Q: The target is a glutaredoxin domain-containing protein from Actinomycetes: MPDLTRTMSHRDDALRVVMWTKPGCAACARTEKLLTRHDVPVLEEDMTAEILQFAADMGFREAPVVLGVRPDGTSTWWAGLDFTRIAEFVGLARKERDHV

The starting nanobody, numbered sequentially along its chain, is: QVQLQESGGGLVQAGGSLRLSCAASGRTSDIITMGWFRKAPGKEREFVAAIRRSSGSTYYADSVKGRFAFSRDNAKNTVYLQMNSLKPEDTAVYYCVASLLPFISSRLEDYAGYWGQGTQVTVSS

A: Every structure and effect on binding described here comes from computation rather than measurement.

Q: What does E109V do in the nanobody's CDR3?

A: It is expected to help, and this mutant becomes the working design. Neither glutamate nor valine makes a lasting contact with the target, so the contacts do not explain the benefit of removing this negative charge.

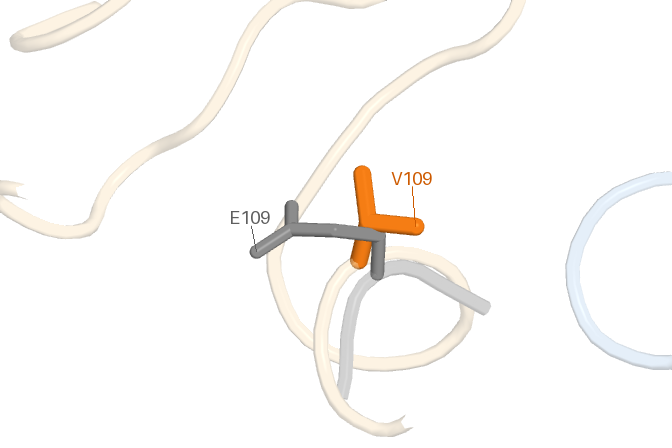
E109V, with the old side chain gray and the new one orange; target residues, blue in close-ups, are too distant to appear here. Throughout, dashed lines are the polar contacts of just the one model drawn; some don't hold up in repeat predictions, and the text doesn't count them.

Q: What about I32L in CDR1 together with R52K in CDR2?

A: The pair is expected to help, so both are kept. Leucine lies against target F54 as isoleucine does. Binder R52 only grazes F54, whereas lysine forms a salt bridge with target E50. Binder P102 and W115 also pick up target W77 and M1, respectively. Charge pairing and better packing may both contribute, but their shares cannot be separated.

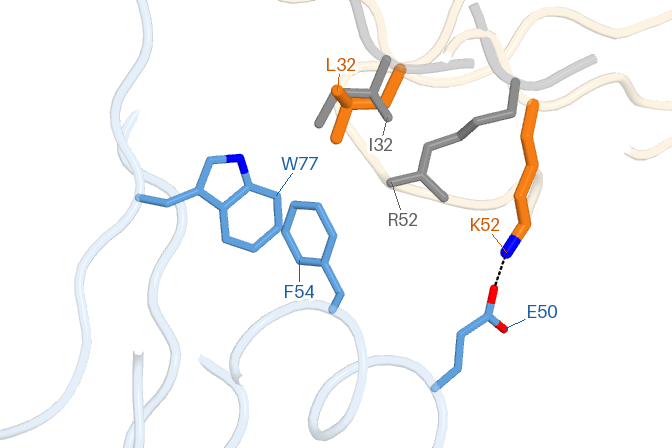
I32L and R52K with target E50, F54 and W77.

Q: And if D30H in CDR1, K52R in CDR2 and D110F in CDR3 come together?

A: That is expected to hurt badly, and the working design stays as it is. Histidine keeps the hydrogen bonds to target S75, and arginine keeps the bridge to target E50. At binder position 110, a faint contact with target R6 gives way to packing against P2 and M8. Elsewhere, contacts with target L4 and W77 go, as does one between binder Y95 and target P2. The bulky phenylalanine may disturb the target's N-terminal stretch, though no replacement is tested alone.

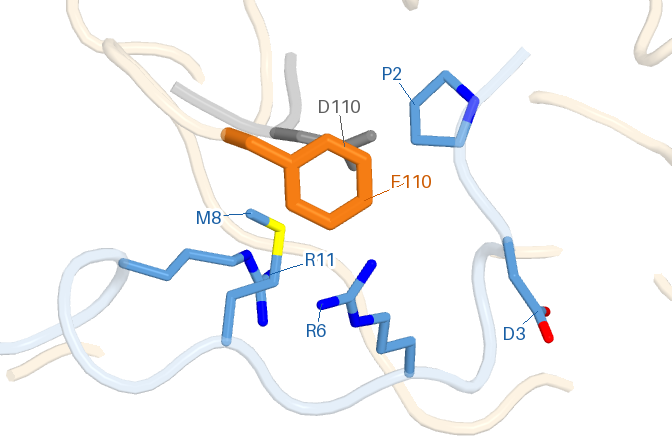
D110F with target P2, D3, R6, M8 and R11.

Q: How does S106T in CDR3 fare?

A: It is expected to make little difference and is not kept. Neither side chain holds on to the target. Binder framework residues K39 and W115 lose touch with target L4 and M1, which suggests those contacts matter little.

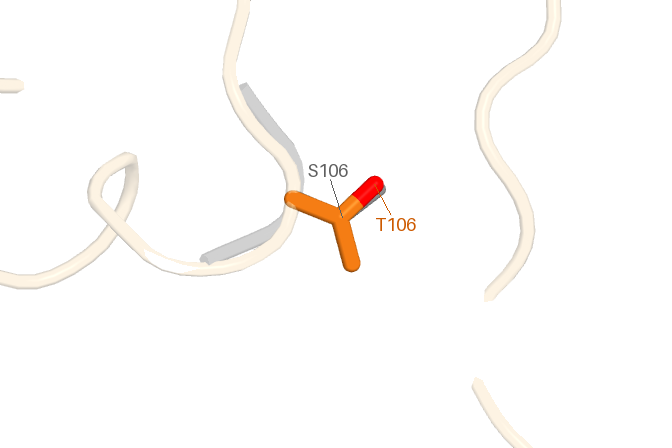
S106T, with no target residue near enough to draw.

Q: What is the effect of Y111R in CDR3?

A: This replacement is expected to hurt, so the working design keeps tyrosine. Binder Y111 lies against R16, V18 and L43 on the target's strands and hydrogen-bonds to the backbone of target V17 and P41. Arginine preserves only the L43 packing and a hydrogen bond from its own backbone to target R16. Binder K39, Y95 and L100 also let go of target L4, P2 and V69, respectively. A flexible, charged side chain probably covers this largely nonpolar surface less well than a flat ring.

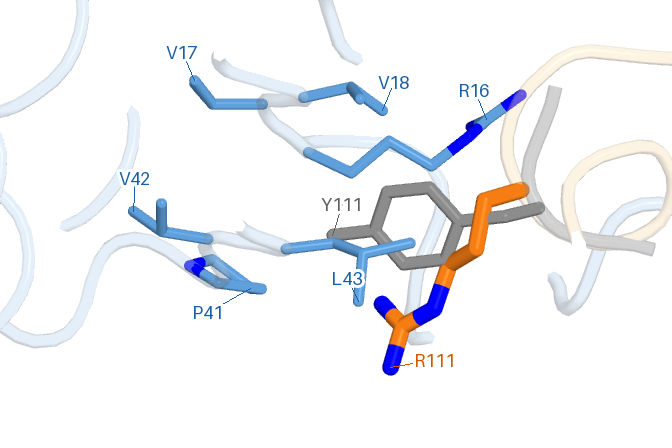
Y111R with target R16, V17, V18, P41, V42 and L43.

Q: What happens with I31V in CDR1?

A: Essentially no change is predicted, so isoleucine stays. Neither residue engages the target steadily, and the contacts of binder K39 and W115 with target L4 and M1 disappear without evident cost.

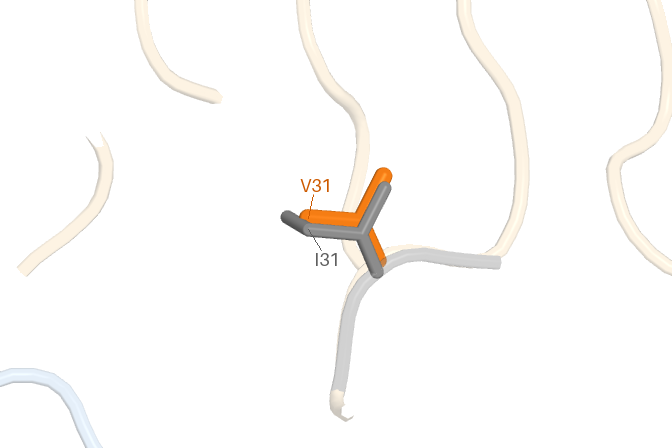
I31V, with no target residue within drawing range.

Q: What about S29D in CDR1 plus F103Y in CDR3?

A: This mutant is expected to be about level with the working design and is set aside. Binder position 29 has no stable contact either way. Tyrosine preserves the ring's packing against E50 and I51 on a target helix and adds a hydrogen bond to target W20, while the binder's K39 and W115 contacts again drop out. An extra hydrogen bond need not bring a net gain.

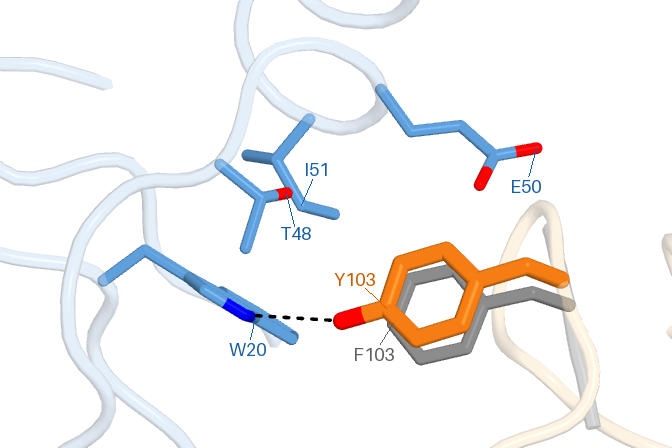
F103Y with target W20, T48, E50 and I51.

Q: And P102R with Y114W, both in CDR3?

A: Together they are expected to hurt severely, and neither is kept. Proline nestles against target I51, F54 and W77. Arginine retains only F54 of these and forms a salt bridge with target D57, while tryptophan stays against target D12 and adds a hydrogen bond to its backbone. The nanobody shifts, gaining a bridge to target R6 but losing contacts with P2, V17 and V69. A long, charged side chain probably suits this hydrophobic patch poorly, although Y114W may share the blame.

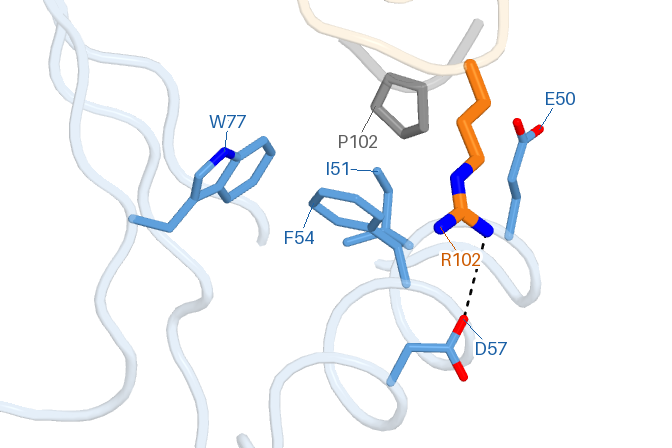
P102R with target E50, I51, F54, D57 and W77.

Q: What comes of T33S in CDR1 with F103Y and A112L in CDR3?

A: These are expected to help, and all three enter the working design. Binder position 33 has no lasting contact before or after, and Y103 lies against target E50 and I51 much as phenylalanine does. Binder A112 hardly reaches target L67, but leucine packs against both V18 and L67 on the target's strands. Binder L32 also gains target W77, while a contact with target L4 and a hydrogen bond to the V17 backbone are lost. Filling hydrophobic space with L112 is a plausible explanation, but that replacement is not isolated.

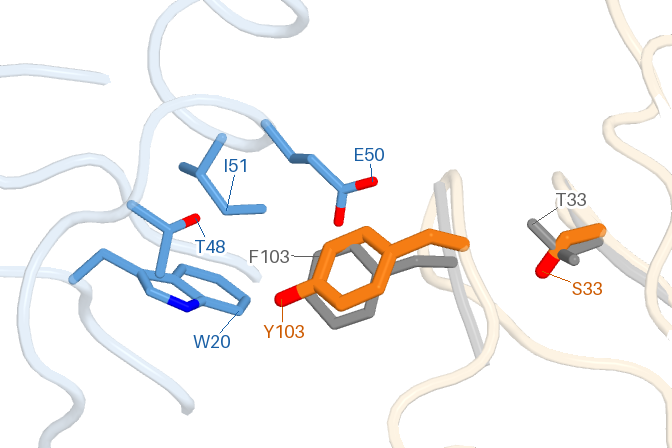
F103Y and T33S with target W20, T48, E50 and I51.

Q: How about L32A in CDR1 and P102I in CDR3?

A: They are expected to hurt greatly and are dropped. In the working design, both residues rest on target F54, and L32 also meets W77. The mutant cannot be placed reliably on the target, so its contacts are unknown. Shortening leucine may remove packing, and losing proline may change the loop's shape.

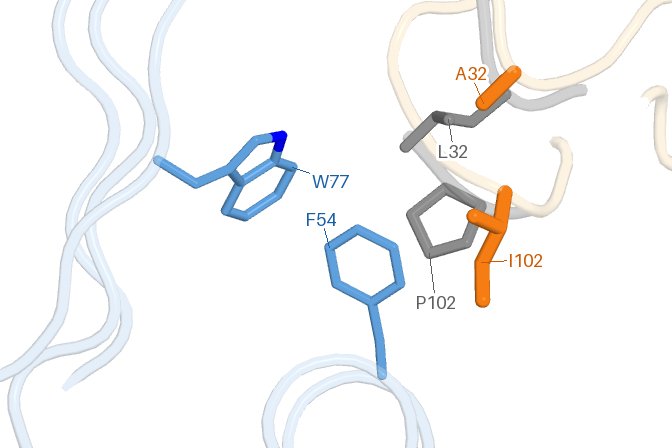
P102I and L32A with target F54 and W77.

Q: What do L100I and Y103M do in CDR3?

A: This combination is expected to hurt, leaving the working design unchanged. Binder position 100 moves from target V69 to L67, and methionine still meets target E50 and I51. Binder L108 gains target W20 and L43, but in CDR1, D30 loses its hydrogen bonds to target S75 and L32 loses W77. The cost may lie in loosening that neighbouring loop.

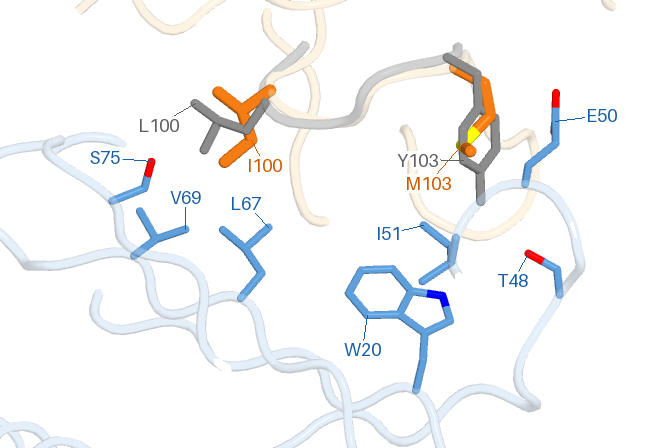
L100I and Y103M with target residues including E50, I51, L67 and V69.

Q: And Y103R with L108D, also in CDR3?

A: The two are expected to hurt a great deal, so neither stays. Arginine keeps target E50 but loses I51, and aspartate gives up leucine's packing against target E45. Binder R107 stops packing there too, although binder K52 forms a bridge to target E50. Repulsion between aspartate and E45, along with lost nonpolar surface, could account for the result.

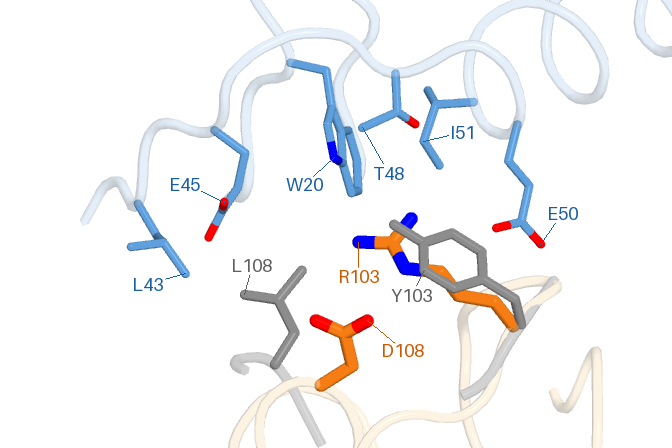
Y103R and L108D with target residues including E45, E50 and I51.

Q: What if CDR3 takes Y103F, Y111F and L112A?

A: That mutant is expected to hurt and is not adopted. F103 keeps the same partners. F111 retains the backbone hydrogen bond to target R16 and most of the packing, trading target M8 for V17. Alanine loses target V18 and scarcely reaches L67, and a bridge from binder K52 to target E50 does not compensate. This fits a useful role for L112, though the lost hydroxyls could also matter.

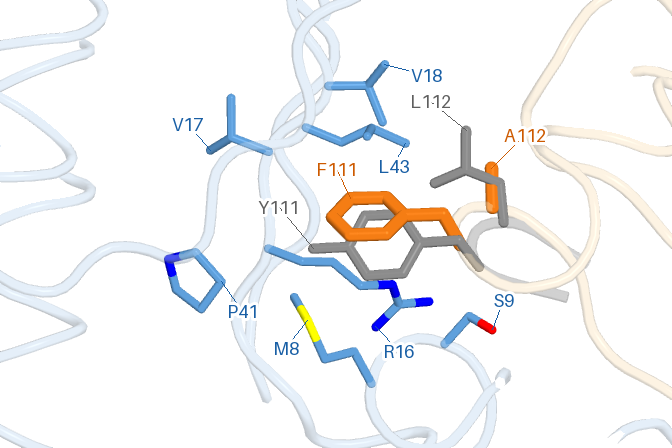
Y111F and L112A with target residues including M8, R16, V18 and L43.

Q: What does D110I do by itself?

A: It is expected to hurt, so aspartate remains. In the working design, this CDR3 residue now forms a salt bridge with target R6. Isoleucine exchanges that for packing against target L4, apparently a poor substitute for the charge pair.

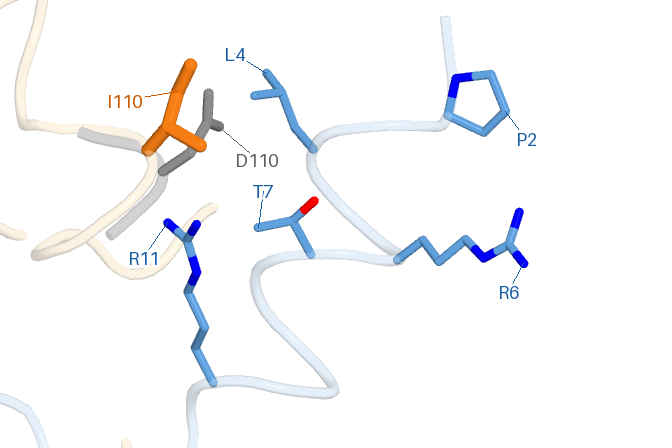
D110I with target P2, L4, R6, T7 and R11.

Q: And Y111N alone?

A: This replacement is also expected to hurt and is discarded. The backbone hydrogen bond to target R16 survives, but the small, polar asparagine loses tyrosine's packing against target M8, R16, V18 and L43. As with Y111R, the ring seems to be what is missed.

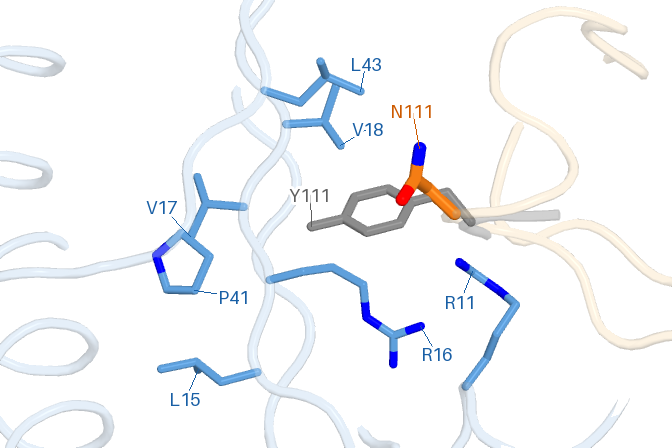
Y111N with target residues including R16, V18 and L43.

Q: How does L108I in CDR3 turn out?

A: It is expected to hurt sharply, and leucine stays. Isoleucine still packs against target E45 and adds W20. Binder Q1 gains hydrogen bonds to target D12 and G73, and binder R45 meets target M1. These contacts do not explain so large a decline.

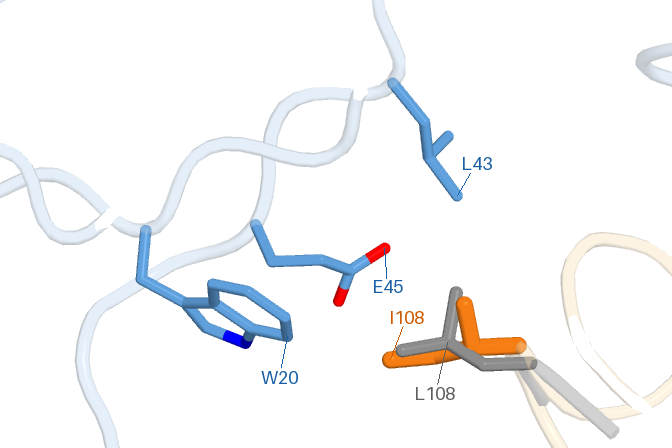
L108I with target W20, L43 and E45.

Q: Which design comes out best overall?

A: The working design carrying I32L, T33S, R52K, F103Y, E109V and A112L, which is predicted to be far better than the start: QVQLQESGGGLVQAGGSLRLSCAASGRTSDILSMGWFRKAPGKEREFVAAIKRSSGSTYYADSVKGRFAFSRDNAKNTVYLQMNSLKPEDTAVYYCVASLLPYISSRLVDYLGYWGQGTQVTVSS

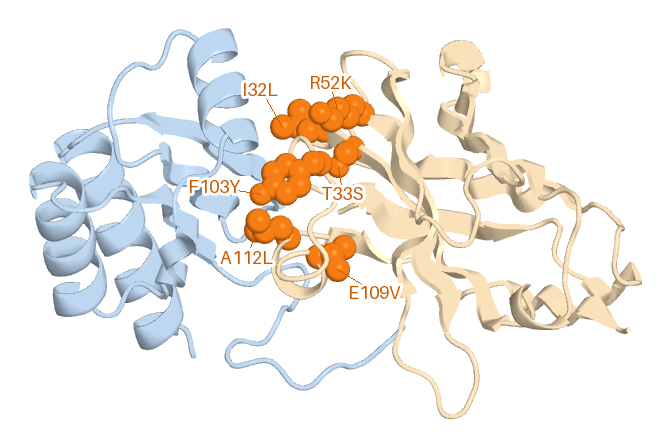
The whole final complex, with the target pale blue, the binder pale orange and side chains that differ from the start as orange spheres.

Q: What does this target want from a binder?

A: The predictions favor broad hydrophobic contact, mostly from CDR3. On the target's strands, that means an aromatic binder Y111 against R16, V18 and L43, and binder leucines at 112 against V18 and L67, at 100 against V69, at 101 against W20 and W77, and at 108 against E45. On the target's helix, binder L32 and P102 cover F54, while tyrosine or phenylalanine at 103 covers E50 and I51.

Polar contacts complete the modelled interface: binder R27 and D30 hydrogen-bond to target D72 and S75, and binder R107 and D110 pair with target E45 and R6. Valine is favored over glutamate at binder position 109 despite having no steady contact.

The predictions argue against losing the ring at 111, making 110 hydrophobic, or replacing L108 even with its isomer. With less certainty, since those replacements come in pairs, they also disfavor shrinking L32, replacing L100 or P102, and putting a nonaromatic residue at 103.